# Reading a nanobody interface on a PAAR domain protein

A phenylalanine in a loop of our target, surrounded by nanobody side chains, is the landmark of the site we are looking at. The target is a PAAR domain-containing protein from an unclassified Variovorax, possibly just one domain of it. All structures and effects here come from computation, and none from experiment.

Target sequence: MHDLPPAERESQLSSGGSGLPVIRVGDKTTHGGFVIEGIDDFKIDGVPVSGVGHKVVCPRCFGVHQIAEGSARTVVHGIPIATESMKTTCGALLIASQKRFCLDPSTILTSRTGQAA

Starting nanobody: QVQLVESGGGLVQAGGSLRLSCAASESDFTLLMYGWFRQAPGPEREFVATILVISDTTYYRNSVKGRFTISRDNAKNTVYLQMNNMKPEDTAVYYCAALYRSVRNPSEFYIYWGQGTQVTVSS

Predicted starting complex, target first:
């Protein structure tokens, strides 16, 4: 539960700065879908943050897909954290509901196609 | 386990209308989405329309947009496809599908398919 040092956790997120807002459970996609998984012990405003491999429901591409991109620099429990404009495996773009906590998008990790549910 | 049963298929003249229904059996899974798909002879099964349960957000294949409407009745566990101004190229076996999330194991998702109903549009 307390696996991350406080400084690393705080330094990986910025408030009101440049960069792109962090994705959380419930955030939508440009296909009209939404994120349904996140890191239960890494939250913004009480809502888990999401990253590569976390599941997304997509009505346009029918089924369960995954967040395919994440920050190379901000990794929590081995999961690269996703921001707005990053892709899902079905090609949708993520849309952040919160705009205060952002990441520098300078380096993006892309996951391989995951297992279907 | 969920069972999906399509009905409402049949023969219709070009320009006519049909309404497909798909009834899902009760389950303790969380329903996330319904979809309609179709398969004509030859090519693979193709997407027709989907509806996201929580928001009723809908998406349509471009060739049916404006002619087909997906809707649902939550109380009846039923999804519908209203097909208007039908064309011979709409001829296919139509399948409904439903996507569920397990309550006991929230990382588990299941897709169930109906048996299909034939729709034939005569010219």
């Amino acid at each position: 539960m307390h696996d991350l040092p406080p400084a690393e956790r705080e330094s990986q997120l910025s408030s009101g700065g440049s960069g792109l807002p962090v994705i959380r459970v419930g955030d939508k996609t440009t296909h009209g879908g939404f994120v349904i998984e996140g890191i239960d012990d890494f939250k913004i405003d009480g809502v888990p943050v999401s990253g590569v491999g976390h599941k997304v429901v997509c009505p346009r591409c029918f089924g369960v897909h995954q967040i395919a991109e994440g920050s190379a620099r901000t990794v929590v429990h081995g999961i690269p954290i996703a921001t707005e404009s990053m892709k899902t495996t079905c090609g949708a773009l993520l849309i952040a509901s919160q705009k205060r906590f952002c990441l520098d998008p300078s380096t993006i990790l892309t996951s391989r196609t995951g297992q279907a549910a | 386990q969920v069972q999906l049963v399509e009905s409402g298929g049949g023969l219709v003249q070009a320009g006519g209308s049909l309404r497909l229904s798909c009834a899902a059996s009760e389950s303790d899974f969380t329903l996330l989405m319904y979809g309609w798909f179709r398969q004509a002879p030859g090519p693979e099964r193709e997407f027709v329309a989907t509806i996201l349960v929580i928001s009723d957000t809908t998406y349509y294949r471009n060739s049916v947009k404006g002619r087909f409407t997906i809707s649902r009745d939550n109380a009846k566990n039923t999804v519908y496809l209203q097909m208007n101004n039908m064309k011979p190229e709409d001829t296919a076996v139509y399948y409904c599908a439903a996507l569920y999330r397990s309550v006991r194991n929230p990382s588990e998702f299941y897709i169930y398919w109906g048996q299909g109903t034939q729709v034939t549009v005569s010219s």

Numbering runs sequentially along each chain, with no antibody scheme. Our landmark is target Phe62, met by the binder's Met33, Phe37, Thr50, Ala97 and Ile111. The binder's CDR2 covers target Phe34, Pro59 and Arg60, while CDR3 reaches Ile36, Lys55, Gly63 and Val64. Each mutant is made from, and compared with, the best design so far, which we call the baseline.

## 1. F109Y

We begin in CDR3 with F109Y, and the predicted effect is neutral. Phe109 rests against target Ile36, Lys55 and Val64. Tyrosine keeps those contacts and adds a hydrogen bond to target Glu37, which may only repay the cost of taking polar groups out of water. We keep phenylalanine.

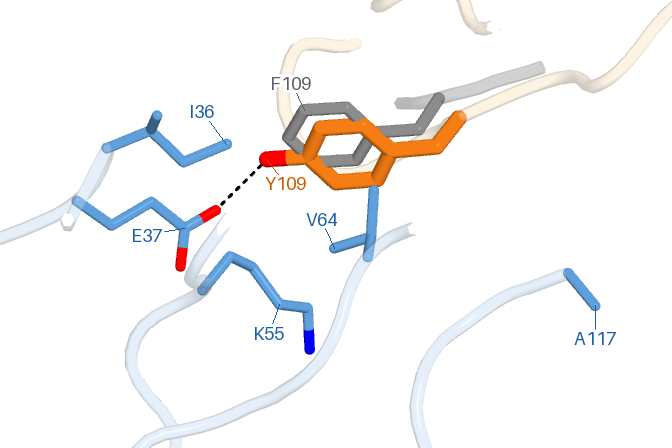
F109Y near target Ile36, Glu37, Lys55 and Val64, with the old side chain gray, the new one orange and target residues blue. Here and below, any dashes link polar atoms that lie close in one sampled model; the discussion ignores those that don't recur across predictions.

## 2. I111L

I111L, also in CDR3, is expected to make little difference. Both isomers lie against target Phe62, suggesting that this hydrophobic contact tolerates a shift in branching. The baseline stays as it is.

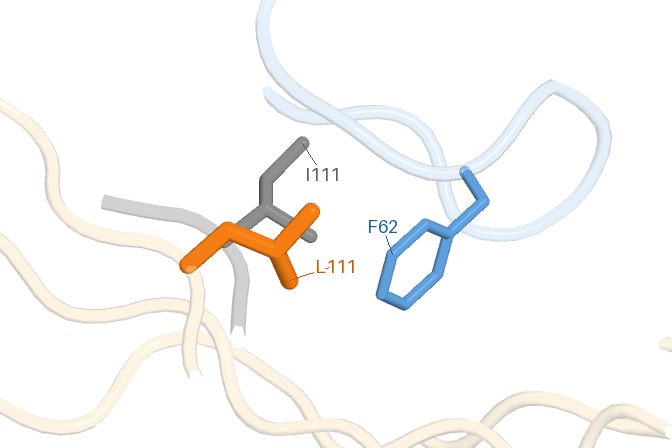
I111L beside target Phe62.

## 3. L32Q

In CDR1, L32Q is expected to hurt. Leu32 only grazes target Val57, and glutamine does the same, so the contacts do not explain the result. Leucine stays.

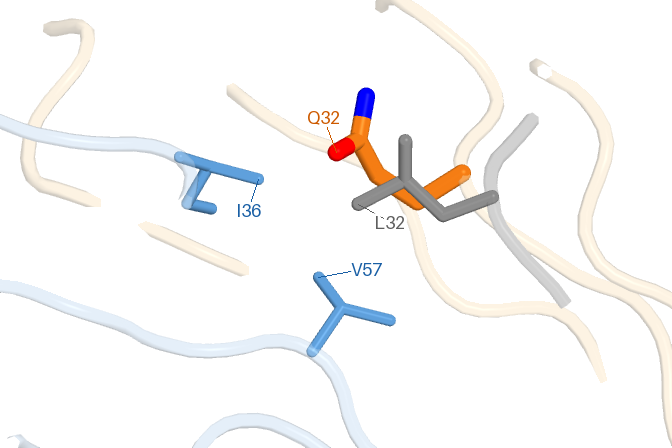
L32Q with target Ile36 and Val57.

## 4. Y34W

For the CDR1 mutation Y34W, the predicted effect is positive, and this mutant becomes the baseline. Tyrosine and tryptophan each make only marginal contact with target Phe62, which offers no clear explanation. Perhaps the larger ring supports the binder's own loop, where neighbouring Met33 meets the target.

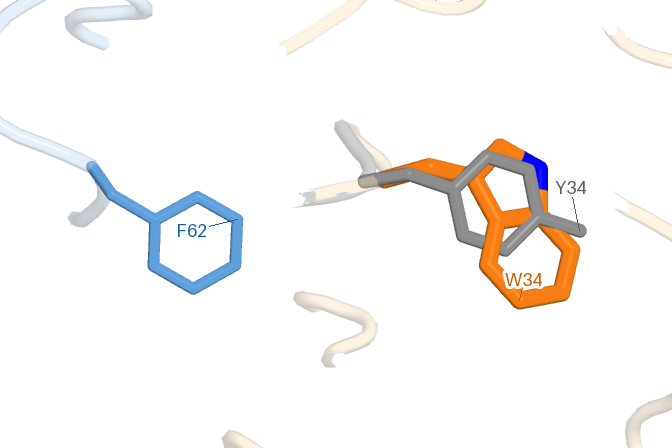
Y34W beside target Phe62.

## 5. R101N

R101N in CDR3 has a negative predicted effect, and we set it aside. Arg101 brushes target Ile36 and Glu37, whereas asparagine makes no lasting contact. Arginine's reach, or its positive charge near the glutamate, may be worth more than such light contact suggests.

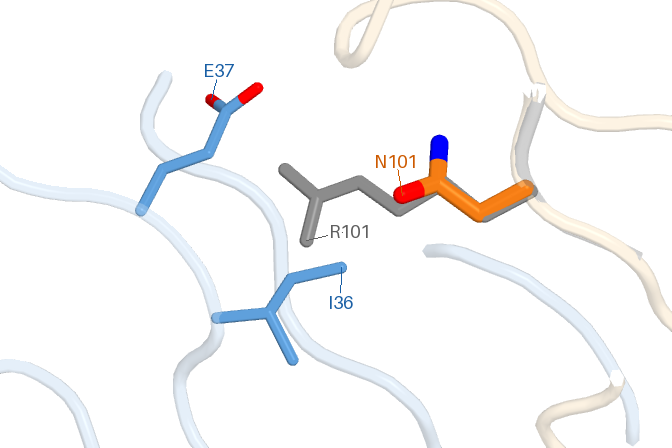
R101N with target Ile36 and Glu37.

## 6. F109I

F109I is expected to hurt, so the baseline holds. Isoleucine still meets target Lys55 and Val64 but loses Ile36, which the binder's Arg101 now leans on. A shorter, branched side chain apparently cannot span the patch as the ring does.

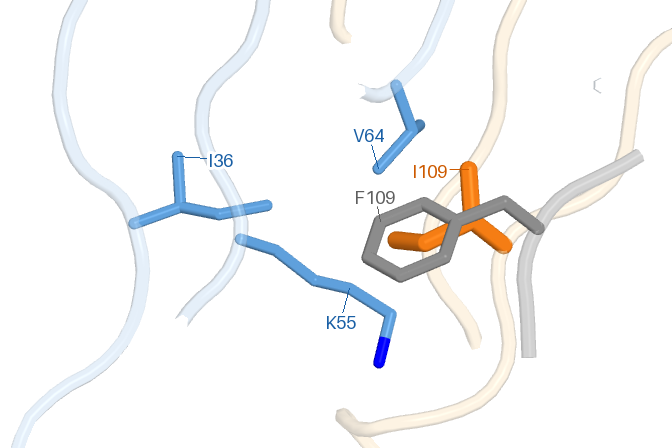
F109I among target Ile36, Lys55 and Val64.

## 7. L52D

Moving to CDR2, L52D has a strongly negative predicted effect and is dropped. Leu52 sits against target Phe34 and Pro59. With aspartate the complex cannot be placed reliably, so we have no new contacts to read. Burying a charge against those nonpolar rings is a likely problem.

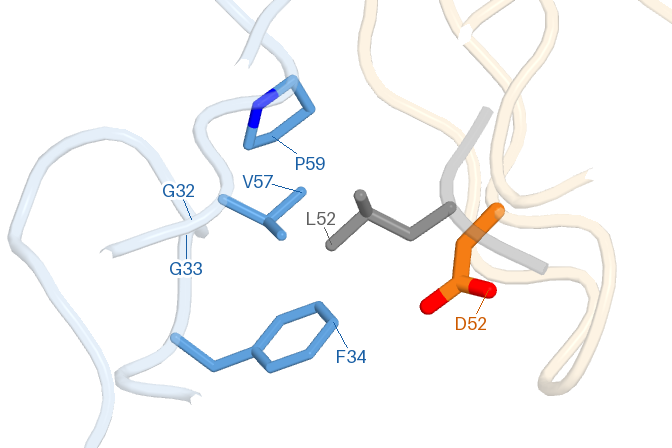
L52D with target Gly32, Gly33, Phe34, Val57 and Pro59.

## 8. L52H

At the same position, L52H is expected to hurt badly. Histidine keeps target Phe34 but gives up Pro59, and the pose shifts. Binder Ile54 leaves Phe34, binder Phe47 meets target Arg60, and binder Tyr59 picks up target His31 and Gly32. Taken with aspartate, this suggests that the spot prefers a nonpolar side chain of leucine's shape, and we keep Leu52.

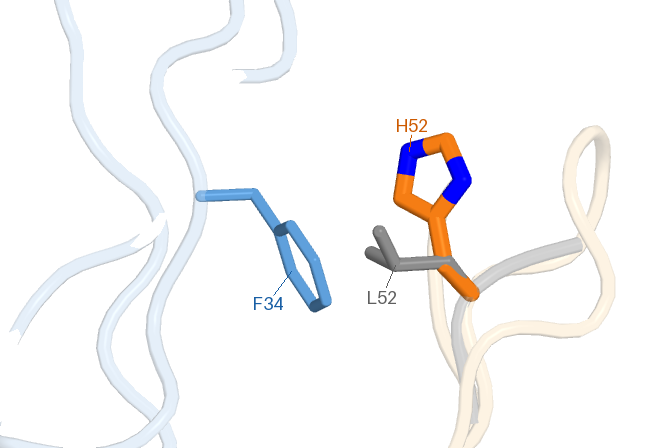
L52H beside target Phe34, with the old binder laid onto the new pose.

## 9. R101S

With R101S, the predicted effect is negative. Arginine's glancing contacts with target Ile36 and Glu37 disappear, and serine forms nothing persistent in their place. As with asparagine, lost length or charge could be responsible. Arginine remains.

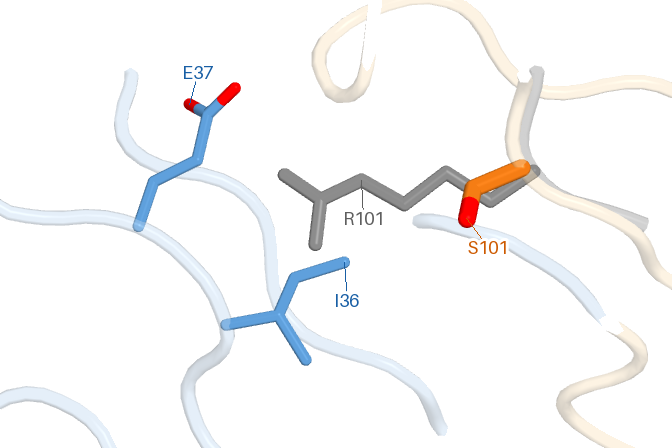
R101S with target Ile36 and Glu37.

## 10. T50V

T50V in CDR2 is expected to hurt a great deal. Thr50 nestles against target Pro59 and Phe62 and hydrogen-bonds to the Pro59 backbone, while the mutant yields no trustworthy model of the complex. Valine is nearly the same size, with a methyl in place of the hydroxyl, so the missing hydrogen bond is the likely cause. We retain threonine.

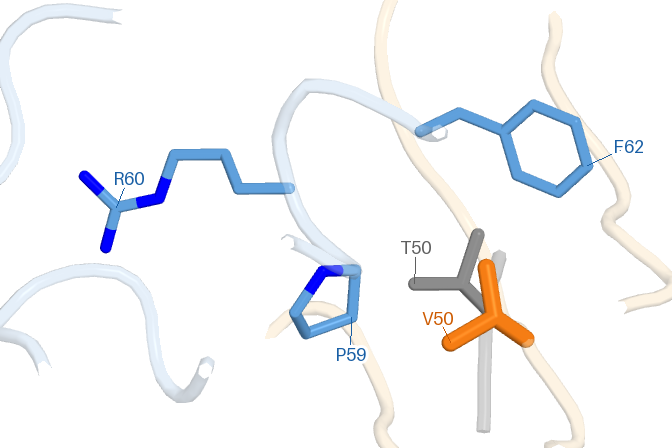
T50V near target Pro59, Arg60 and Phe62.

## 11. F109L

The predicted effect of F109L is negative. Leucine reaches target Ile36, Lys55 and Val64, just as phenylalanine does. Elsewhere, binder Arg101 gains contact with Ile36 and binder Leu99 loses target Gly63. Reaching the same partners seems insufficient, and a broad, flat ring may fit them better. The baseline is unchanged.

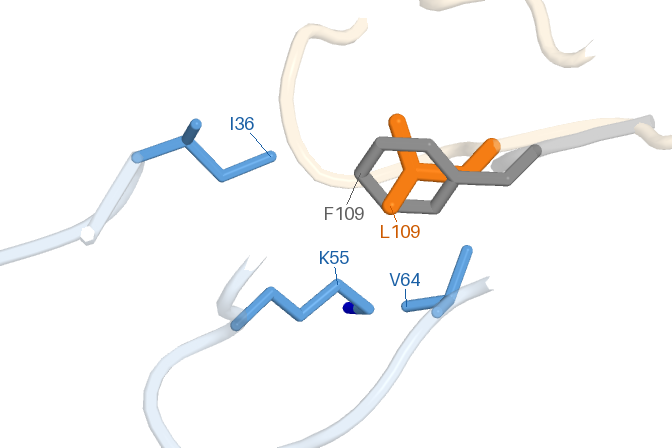
F109L among target Ile36, Lys55 and Val64.

## 12. S55D

S55D in CDR2 is expected to help greatly, and it joins Y34W in the baseline. Ser55 has no stable partner on the target, but aspartate forms a salt bridge with target Lys28. In the other loops, binder Leu32 and Arg101 settle against target Ile36. The charge pair probably drives the gain, perhaps also by seating the whole nanobody more closely.

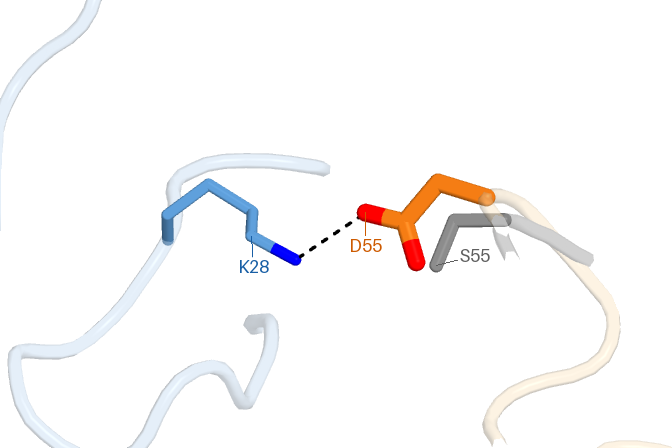
S55D beside target Lys28.

## 13. I54S

Next door, I54S leaves the prediction essentially unchanged. Ile54 lies against target Phe34, while serine hardly reaches it. That contact seems to contribute little, possibly because binder Leu52 also covers the ring. With no gain, we keep isoleucine.

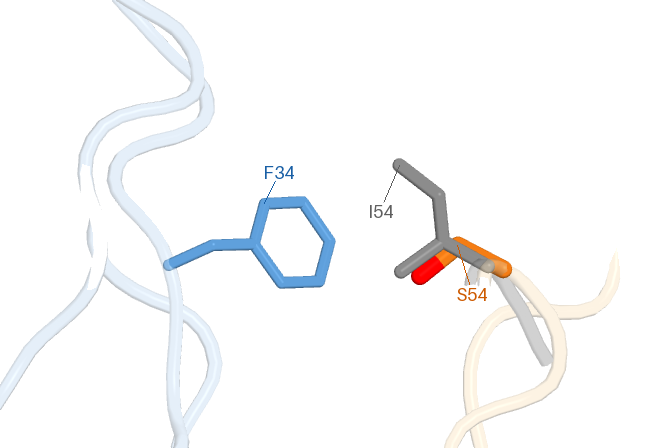
I54S beside target Phe34.

## 14. R101K

For R101K, the predicted effect is strongly negative. In the current baseline, Arg101 presses on target Ile36 and hydrogen-bonds to its backbone. Lysine only skims that residue, and binder Leu32 loses its contact there too. Positive charge alone therefore seems inadequate, and arginine's guanidinium group may supply the necessary reach and bonding geometry. Arg101 stays.

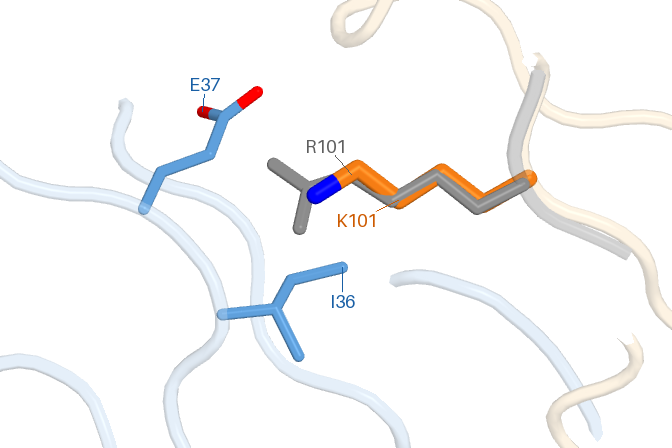
R101K with target Ile36 and Glu37.

## 15. T50W

T50W is expected to hurt severely and is not carried forward. No dependable arrangement of the complex emerges. Like valine, tryptophan lacks the hydroxyl that threonine offers to the backbone of target Pro59, and its bulk probably also crowds Pro59 and Phe62.

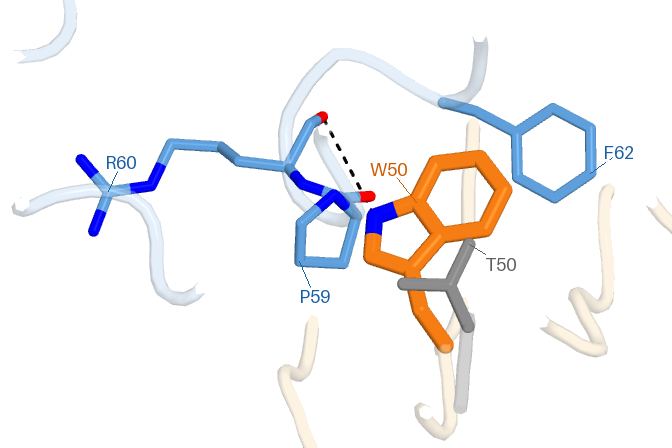
T50W near target Pro59, Arg60 and Phe62.

## 16. R101V

R101V brings a large negative predicted effect, leaving the baseline in place. Arginine's close contact and backbone hydrogen bond with target Ile36 give way to a faint touch. Valine is hydrophobic, but it is presumably too short, and its side chain cannot donate a hydrogen bond.

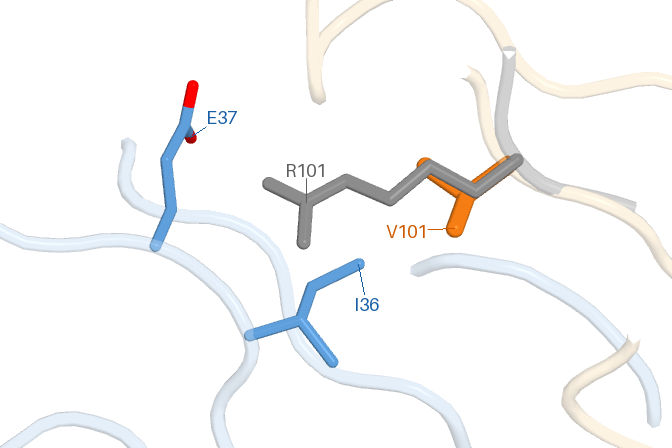
R101V with target Ile36 and Glu37.

## 17. F109S

With F109S, the predicted effect is sharply negative. Serine loses target Ile36 and Lys55 and scarcely reaches Val64, while binder Leu32 also comes away from Ile36. Removing the ring probably leaves this patch uncovered and loosens the packing nearby. We keep Phe109.

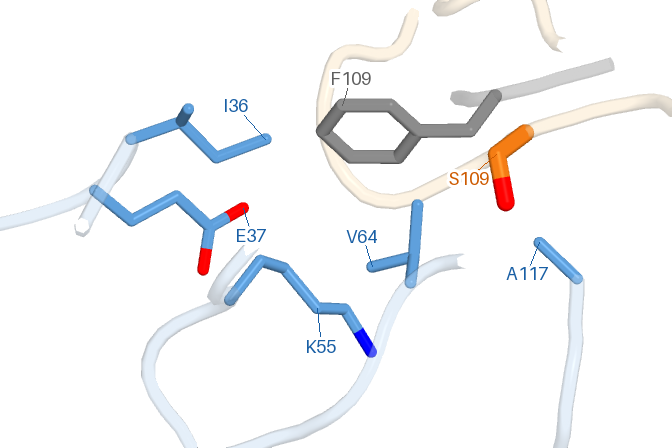
F109S near target Ile36, Glu37, Lys55 and Val64.

## 18. Y59H

In CDR2, Y59H is expected to hurt, so tyrosine stays. Both rings rest on target Pro59 and Arg60, and the contacts alone do not account for the difference. The smaller, more polar histidine may cover them less well.

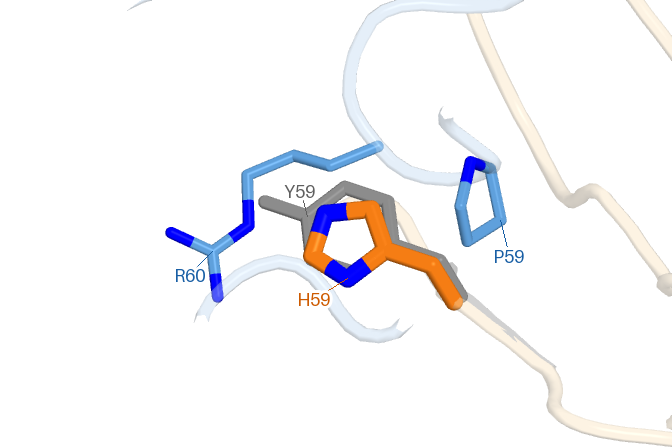
Y59H beside target Pro59 and Arg60.

## What this target wants

The best design overall is Y34W+S55D. Its predicted interface is confident, and the expected improvement over the start is large.

Final nanobody: QVQLVESGGGLVQAGGSLRLSCAASESDFTLLMWGWFRQAPGPEREFVATILVIDDTTYYRNSVKGRFTISRDNAKNTVYLQMNNMKPEDTAVYYCAALYRSVRNPSEFYIYWGQGTQVTVSS

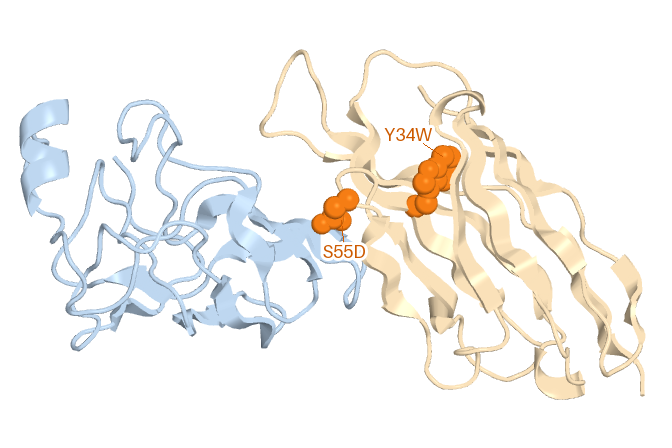
The final complex, with the target pale blue, the binder pale orange and the side chains of Y34W+S55D as orange spheres.

Around target Pro59 and Phe62, the predictions favor a close fit: binder Thr50 with its small size and backbone hydrogen bond, nonpolar Leu52 bridging to target Phe34, and tyrosine over histidine at binder position 59. The binder's Met33, Phe37, Ala97 and Leu99 also line this region, though no mutant tests them.

Around target Ile36, they favor arginine at binder position 101, an aromatic ring at 109, and leucine over glutamine at 32. They also favor binder Asp55, which pairs with target Lys28, and Trp34, for reasons the contacts leave open. There is some freedom in the binder, since Ser54, Tyr109 and Leu111 are each predicted to be about neutral.

The changes to avoid, on these predictions, are replacing the hydroxyl-bearing side chain at 50, putting a charged or polar one at 52, removing the ring at 109, and exchanging Arg101 for anything shorter, even lysine.